The target is a DUF3846 domain-containing protein from Desulfosporosinus.

Target sequence: MVKWITVLLVEPGKTPDIRQMPNNLKAFELTVGGYPEIVESIRPGCFIFYNGVQPLPQKSLSRADFEGTFIILRVDPPELVSLTQEDIDILSQAYQ

Starting minibinder: MRRRPRLRILPGNRARILIPRELSEEEARSRARLIRFLARLLGRPVTIEKVSEDDDYREFEVEVADPENILHVFALWALIAQ

Folding the sequences together gives this model.
Amino acid sequence: MVKWITVLLVEPGKTPDIRQMPNNLKAFELTVGGYPEIVESIRPGCFIFYNGVQPLPQKSLSRADFEGTFIILRVDPPELVSLTQEDIDILSQAYQ
Amino acid sequence: MRRRPRLRILPGNRARILIPRELSEEEARSRARLIRFLARLLGRPVTIEKVSEDDDYREFEVEVADPENILHVFALWALIAQ
């Protein structure tokens, strides 16, 4: 059974969307539109998955640094897990 | 802050761990060995080898038997990237 997790979906030109999605690599690939590259977000413990076919994002990791859709999720090693409500509040505001 | 650690997913059940150049080669190799050890301990062994480096990153290539294991490698890397 595929686990579902809550992530923040950030699409160009749209407000961040709180979304449930399957917790697997294929789902992430389809969502970001390519093989993902992963970097730590502005919030410790949360990571950004984005399409790896782009220049390295700047240190600020602003929306303008990403050329397409990206997703943000939490890591609780060894698992990828849902964002907490606090994560959602902070990240939604940062990317509105 | 120095360059952020990164991971790049590749076709064919592979990934690249990109360790910032600020870490010495010895520190980078130690992190790679720790990831390999922890993956084996969790029953999901990987191969991991240094494959290149540039001015920004030392690159290690990881190969896994099951694509799902790449996410576990990432989670382990996130744990030890601090």

All structures and effects on binding described here were predicted by computation, not measured.

## Design 1: Ala75Glu

The Ala75Glu swap was predicted to leave the binder far less able to bind the target. Ala75, in the binder's second helix, had rested against target Pro78, and the variant could not be placed reliably. A larger, charged side chain probably fitted poorly against the nonpolar proline ring. The starting sequence remained the working design.

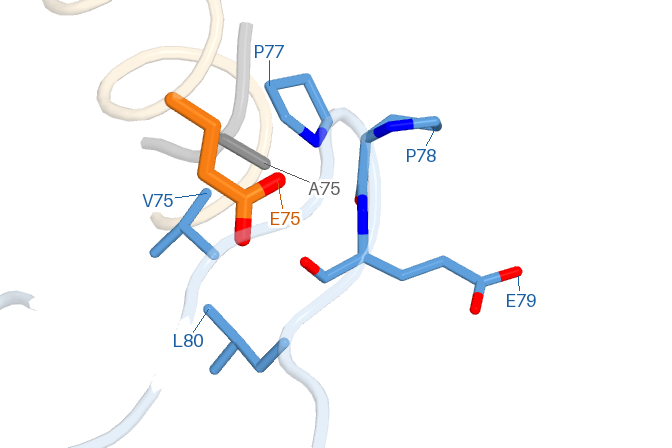
Ala75Glu, with the old side chain in gray, the new one in orange and target residues, including Pro77, Pro78 and Glu79, in blue. Here and below, any dashes link polar atoms that lie close in one sampled model; only those that persist from model to model count as bonds in the text.

## Design 2: Ile9Trp

For Ile9Trp, the computed verdict was a loss. In the binder's first strand, Ile9 had touched target Leu25 and Pro36 and formed a backbone hydrogen bond with the latter. Tryptophan gave no dependable binding arrangement, perhaps because its bulk disturbed the pairing of binder and target strands.

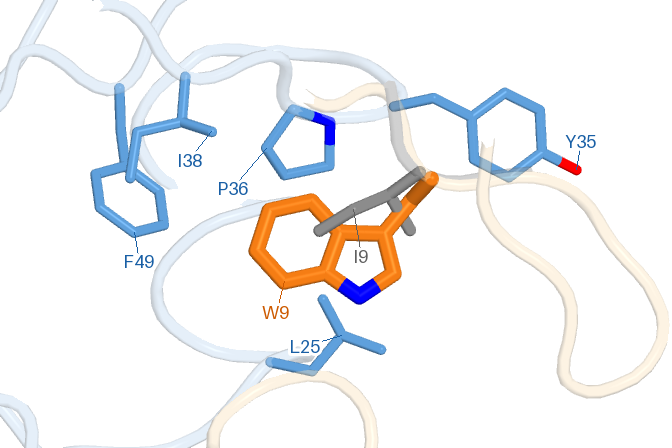
Ile9Trp near target Leu25, Pro36 and Ile38.

## Design 3: Phe74His

Phe74His seemed to hurt predicted binding badly. From the binder's second helix, Phe74 had reached into a hydrophobic patch of target Ile38, Phe47, Phe49, Val75 and Leu80. The variant's placement was uncertain, suggesting that a smaller, polar ring was a poor substitute in such oily surroundings.

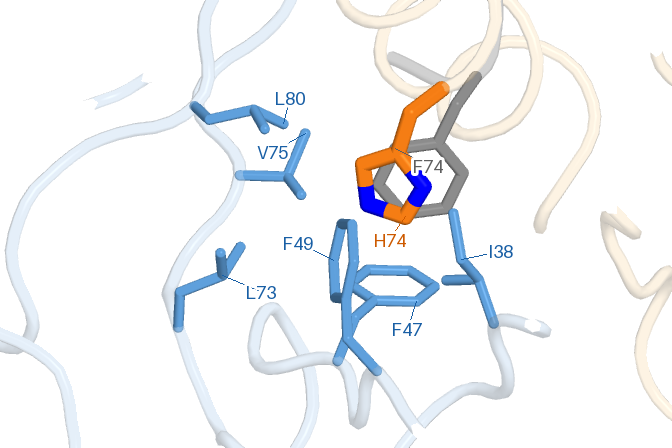
Phe74His, overlaid on the earlier design's pose, among target Ile38, Phe47, Phe49, Val75 and Leu80.

## Design 4: Arg6Val

The Arg6Val variant's affinity was estimated to be far higher than the working design's. Arg6, in the binder's first strand, had formed a salt bridge with target Glu37 and touched Leu56. Valine gave up the charge pair and nestled against target Glu37, Val39 and Leu56. Binder Arg8 gained packing against target Glu37, binder Tyr57 met target Leu56, and binder Met1 made a backbone hydrogen bond to target Lys59.

Valine's compact shape and preference for strands may have let the two surfaces settle together. This became the working design.

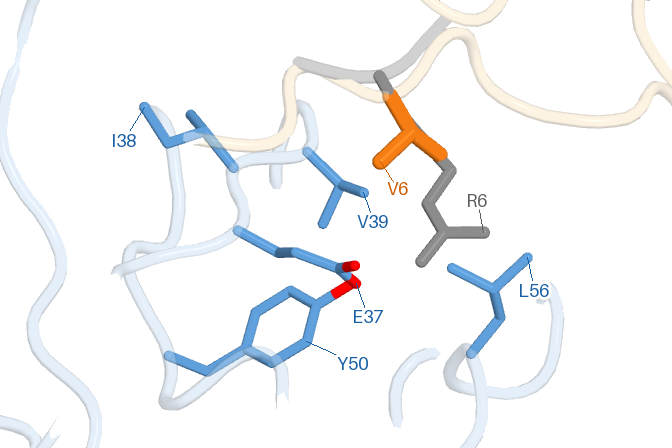
Arg6Val beside target Glu37, Val39 and Leu56.

## Design 5: Leu10Gln

The binder with Leu10Gln roughly matched the working design in predicted binding. Both side chains at this first-strand position only grazed target Tyr35, which may explain why polarity mattered little. Binder Ile70 lost contact with target Leu25 at no evident cost. The swap was not kept.

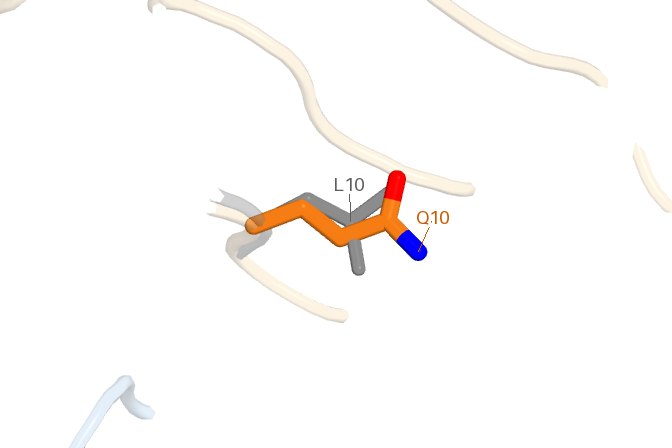
Leu10Gln, with no target residue near enough to show.

## Design 6: Pro11Ile

Pro11Ile was predicted to make the binder less able to bind. Both residues lay against target Tyr35 from the loop after the first strand, but binder Ala81 lost its contact with target Phe47. Proline's rigidity may have helped position the binder, and it was retained.

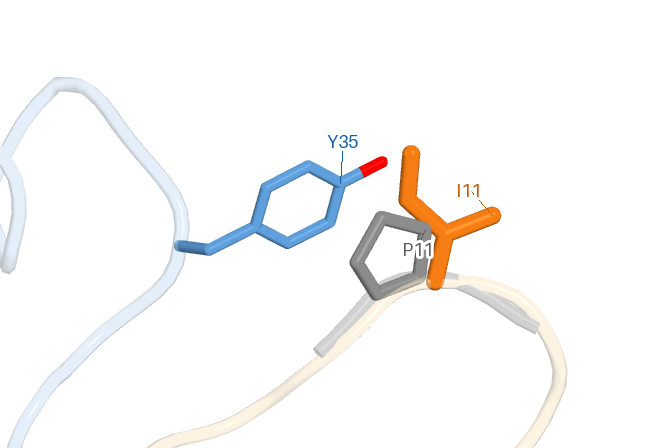
Pro11Ile next to target Tyr35.

## Design 7: Ile70Phe

The modelled verdict on Ile70Phe was a large loss. Ile70, in the binder's second helix, had leaned on target Leu25, whereas phenylalanine found no consistent partner. Binder Ile9, Leu42 and Leu71 also parted from target Pro36, Pro78 and Asn24, respectively, while binder Arg3, Arg4 and Leu18 picked up contacts. The larger ring probably shifted how the binder sat.

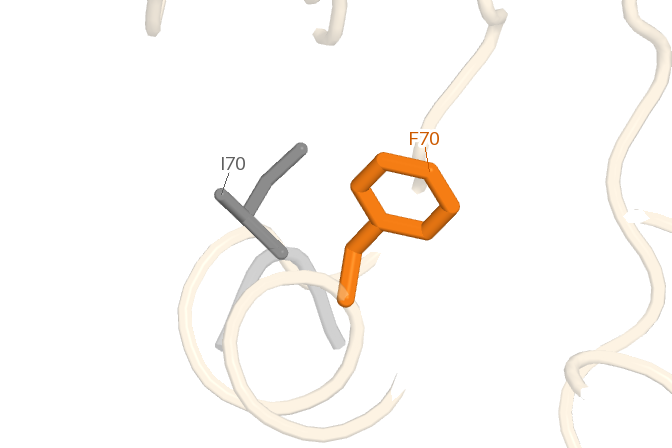
Ile70Phe, with the old binder overlaid on the new pose and no target residue close enough to draw.

## Design 8: Arg8Tyr

In the prediction, Arg8Tyr appeared to hurt binding severely. Arg8, on the binder's first strand, had lain along target Glu37 and formed a salt bridge with it. No convincing complex emerged with tyrosine, plausibly because a neutral ring could not replace that charge pairing.

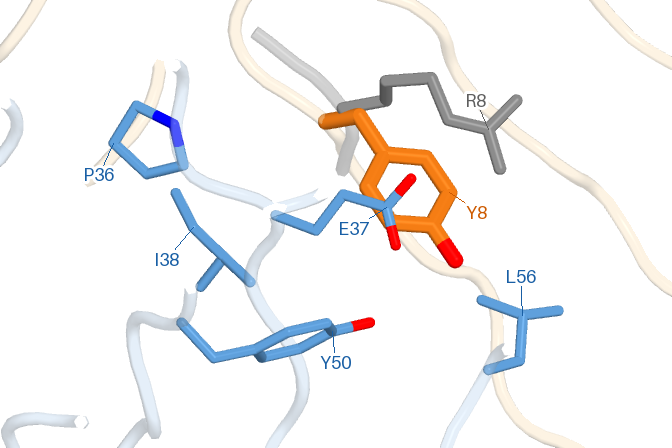
Arg8Tyr, superimposed on the earlier design's pose, near target Glu37, Tyr50 and Leu56.

## Design 9: Ala32Val

With Ala32Val, estimated affinity rose above that of the working design. Neither residue at this position in the binder's first helix touched the target consistently, so the contacts did not explain the gain. The swap was carried forward, making Arg6Val+Ala32Val the working design.

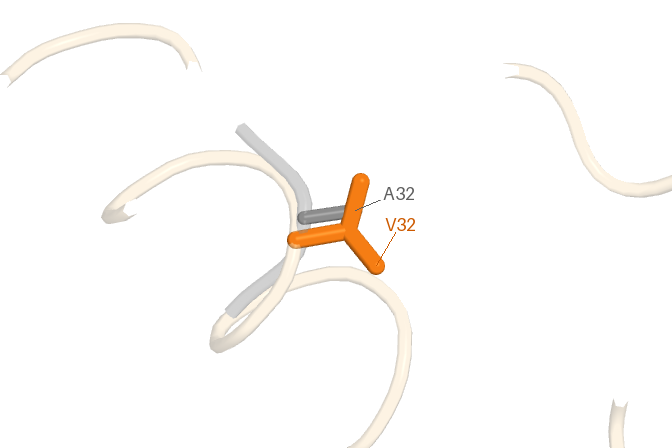
Ala32Val, with no target residue within drawing range.

## Design 10: Arg8Thr

The binder with Arg8Thr was predicted to underperform the working design by a wide margin. Threonine still touched target Glu37, but a hydrogen bond replaced the salt bridge. A new contact between binder Ile9 and target Leu25 did not compensate. Together with Arg8Tyr, this suggested that the position needed arginine's positive charge and reach.

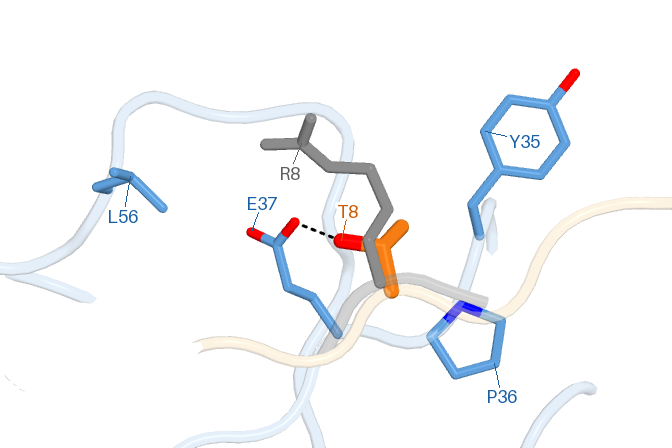
Arg8Thr alongside target Tyr35, Pro36 and Glu37.

## Design 11: Pro67Ile

Pro67Ile left the binder less able to bind, as modelled. Pro67, early in the binder's second helix, had only brushed target Leu25, and isoleucine made fuller contact. Binder His72 gained a hydrogen bond to the backbone of target Pro78, while binder Leu76 lost touch with that residue. Proline's shaping of the helix start may have mattered more than extra packing.

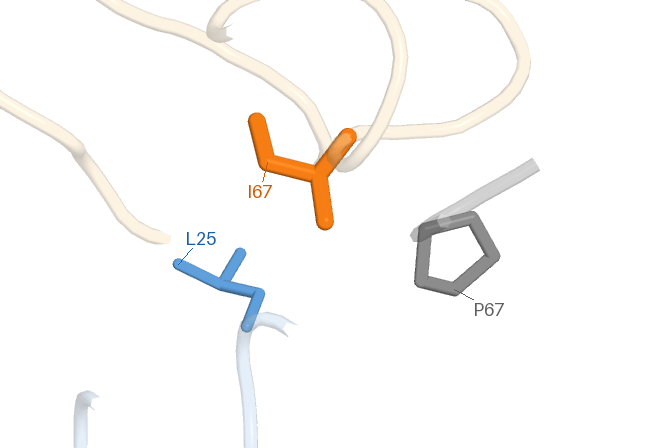
Pro67Ile beside target Leu25.

## Design 12: Arg4Glu

Arg4Glu was computed to be a heavy loss. From the binder's N-terminal loop, Arg4 had hydrogen-bonded to the backbone of target Glu40 and Lys59 and rested on Leu61. The variant had no reliable position on the target. Arginine can donate hydrogen bonds to backbone carbonyls and charged glutamate cannot, so the swap likely removed an anchor.

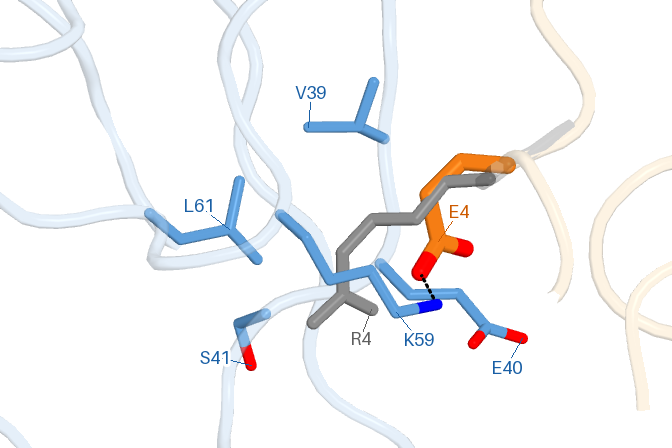
Arg4Glu near target Glu40, Lys59 and Leu61.

## Design 13: Val6Arg

Val6Arg seemed to weaken predicted binding sharply. Back in the first strand, arginine regained its salt bridge with target Glu37, hydrogen-bonded to Tyr50 and kept valine's contacts with Val39 and Leu56. Binder Ile9 and Glu68 gained contacts too. However, binder Tyr57, Ile70 and Phe74 separated from target Leu56, Leu25 and Leu73, respectively. As in design 4, a compact fit apparently outweighed added polar bonds, and Val6 stayed.

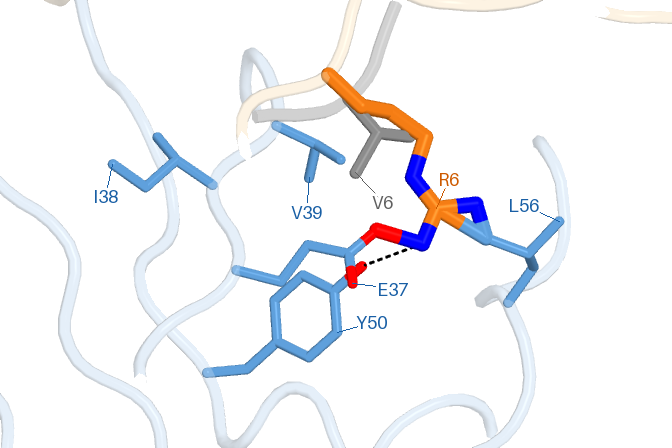
Val6Arg among target Glu37, Val39, Tyr50 and Leu56.

## Design 14: Ile9Trp

Tried on Arg6Val+Ala32Val, Ile9Trp gave an estimated affinity far below the working design's. Tryptophan kept isoleucine's packing and backbone hydrogen bond with target Pro36 and also reached Leu25, Ile38 and Phe49. Yet binder Val6, Ile70 and Leu71 lost their respective contacts with target Glu37, Leu25 and Leu80. The large ring probably made room for itself at the expense of the surrounding interface.

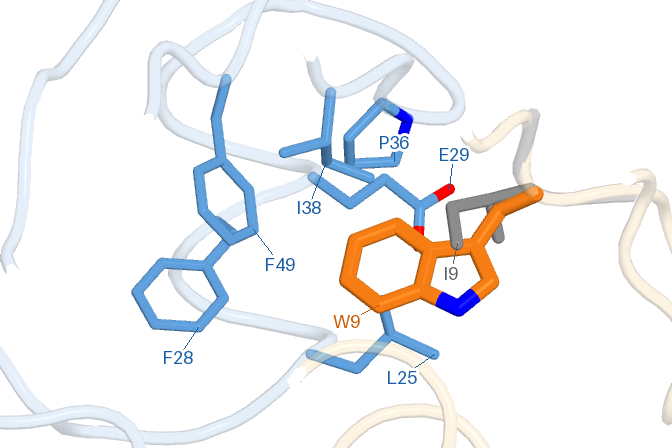
Ile9Trp among target Leu25, Pro36, Ile38 and Phe49.

## Design 15: Ala81Ile

The binder with Ala81Ile was predicted to outbind the working design. At the end of the binder's second helix, both residues met target Phe47, but isoleucine presumably covered more of the aromatic ring. The gain came although binder Phe74, Ala75 and Leu76 drew away from target Leu73, Glu79 and Pro78, respectively. The swap joined the working design.

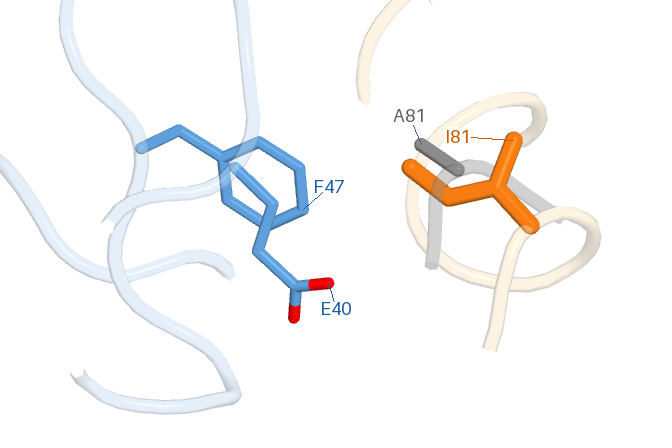
Ala81Ile beside target Glu40 and Phe47.

## Design 16: Ile9Arg

Ile9Arg was computed to leave the binder much less able to bind. Binder Ile9 had sat among target Leu25, Pro36 and Ile38, its backbone paired with Pro36. With arginine, the complex could not be modelled with confidence. As with tryptophan, size was a likely problem, here compounded by a charge in a nonpolar site.

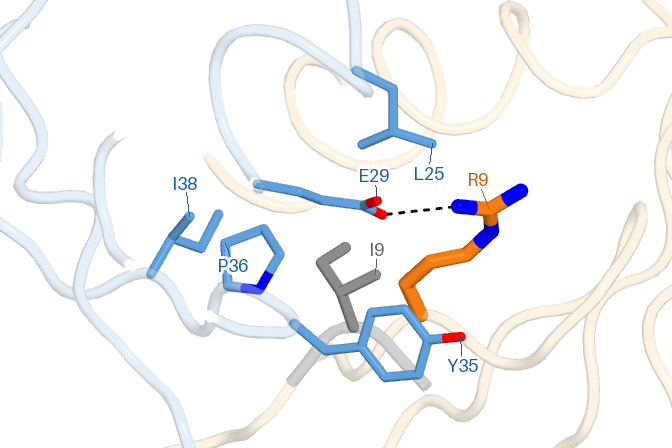
Ile9Arg near target Leu25, Glu29, Pro36 and Ile38.

## Design 17: Ala78Tyr

The predicted verdict on Ala78Tyr was a loss. Ala78, in the binder's second helix, had touched target Phe47 and Val75, and tyrosine extended this to Gly45 and Pro77. Binder Glu68 gained a hydrogen bond to the backbone of target Leu25, but binder Ile70 lost that residue, and binder Trp77 lost target Ile38 and Phe47. The ring may have propped the helix away from the target, and the swap was dropped.

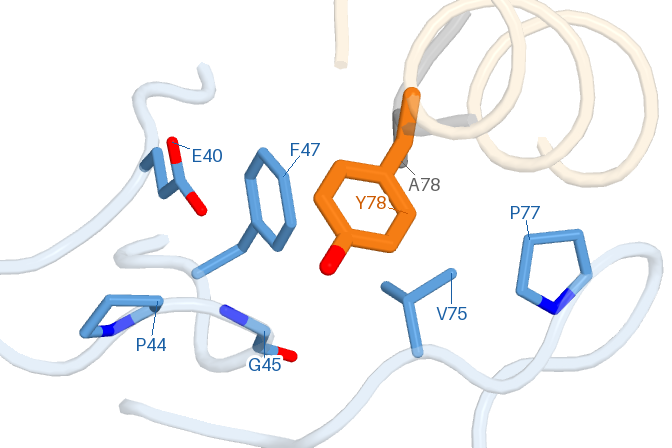
Ala78Tyr among target Gly45, Phe47, Val75 and Pro77.

## The resulting design and what the target wants

The best design was Arg6Val+Ala32Val+Ala81Ile, predicted to bind far better than the starting minibinder.

Final sequence: MRRRPVLRILPGNRARILIPRELSEEEARSRVRLIRFLARLLGRPVTIEKVSEDDDYREFEVEVADPENILHVFALWALIIQ

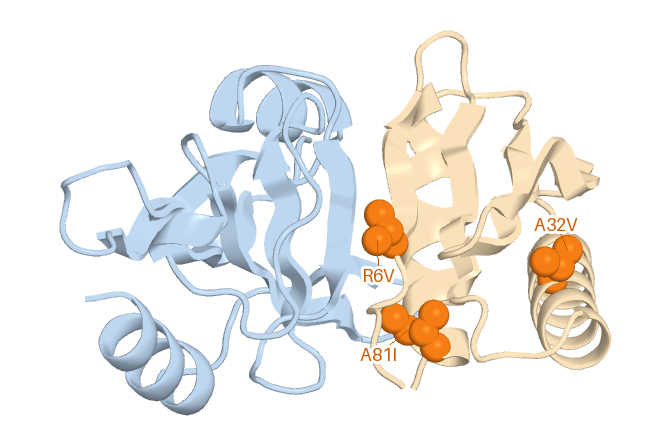
The final complex, with the target in pale blue, the binder in pale orange and the Arg6Val+Ala32Val+Ala81Ile side chains as orange spheres.

The predictions favored a binder strand paired, through the backbones of Leu7 and Ile9, with target Ile38 and Pro36. Along this stretch they preferred arginine at binder position 4 to bond with the target backbone, compact valine at 6, arginine at 8 to pair with target Glu37, and medium-sized, nonpolar isoleucine at 9.

They also favored a hydrophobic face on the binder's second helix: Ile70 and Leu71 against target Leu25, Phe74 in the patch around target Ile38, Phe47 and Phe49, and Trp77 and Ile81 on target Phe47. Small alanines suited binder positions 75 and 78, prolines did better than isoleucines at 11 and 67, and Val32 helped without steady target contact.

The predictions argued against removing the positive charges at binder positions 4 and 8, restoring arginine at 6, putting polar or charged groups at 9, 74 or 75, and placing large rings at 9, 70 or 78. Extra contacts at a swapped residue often came with losses elsewhere, so the fit of the whole interface appeared to matter more than the reach of any one side chain.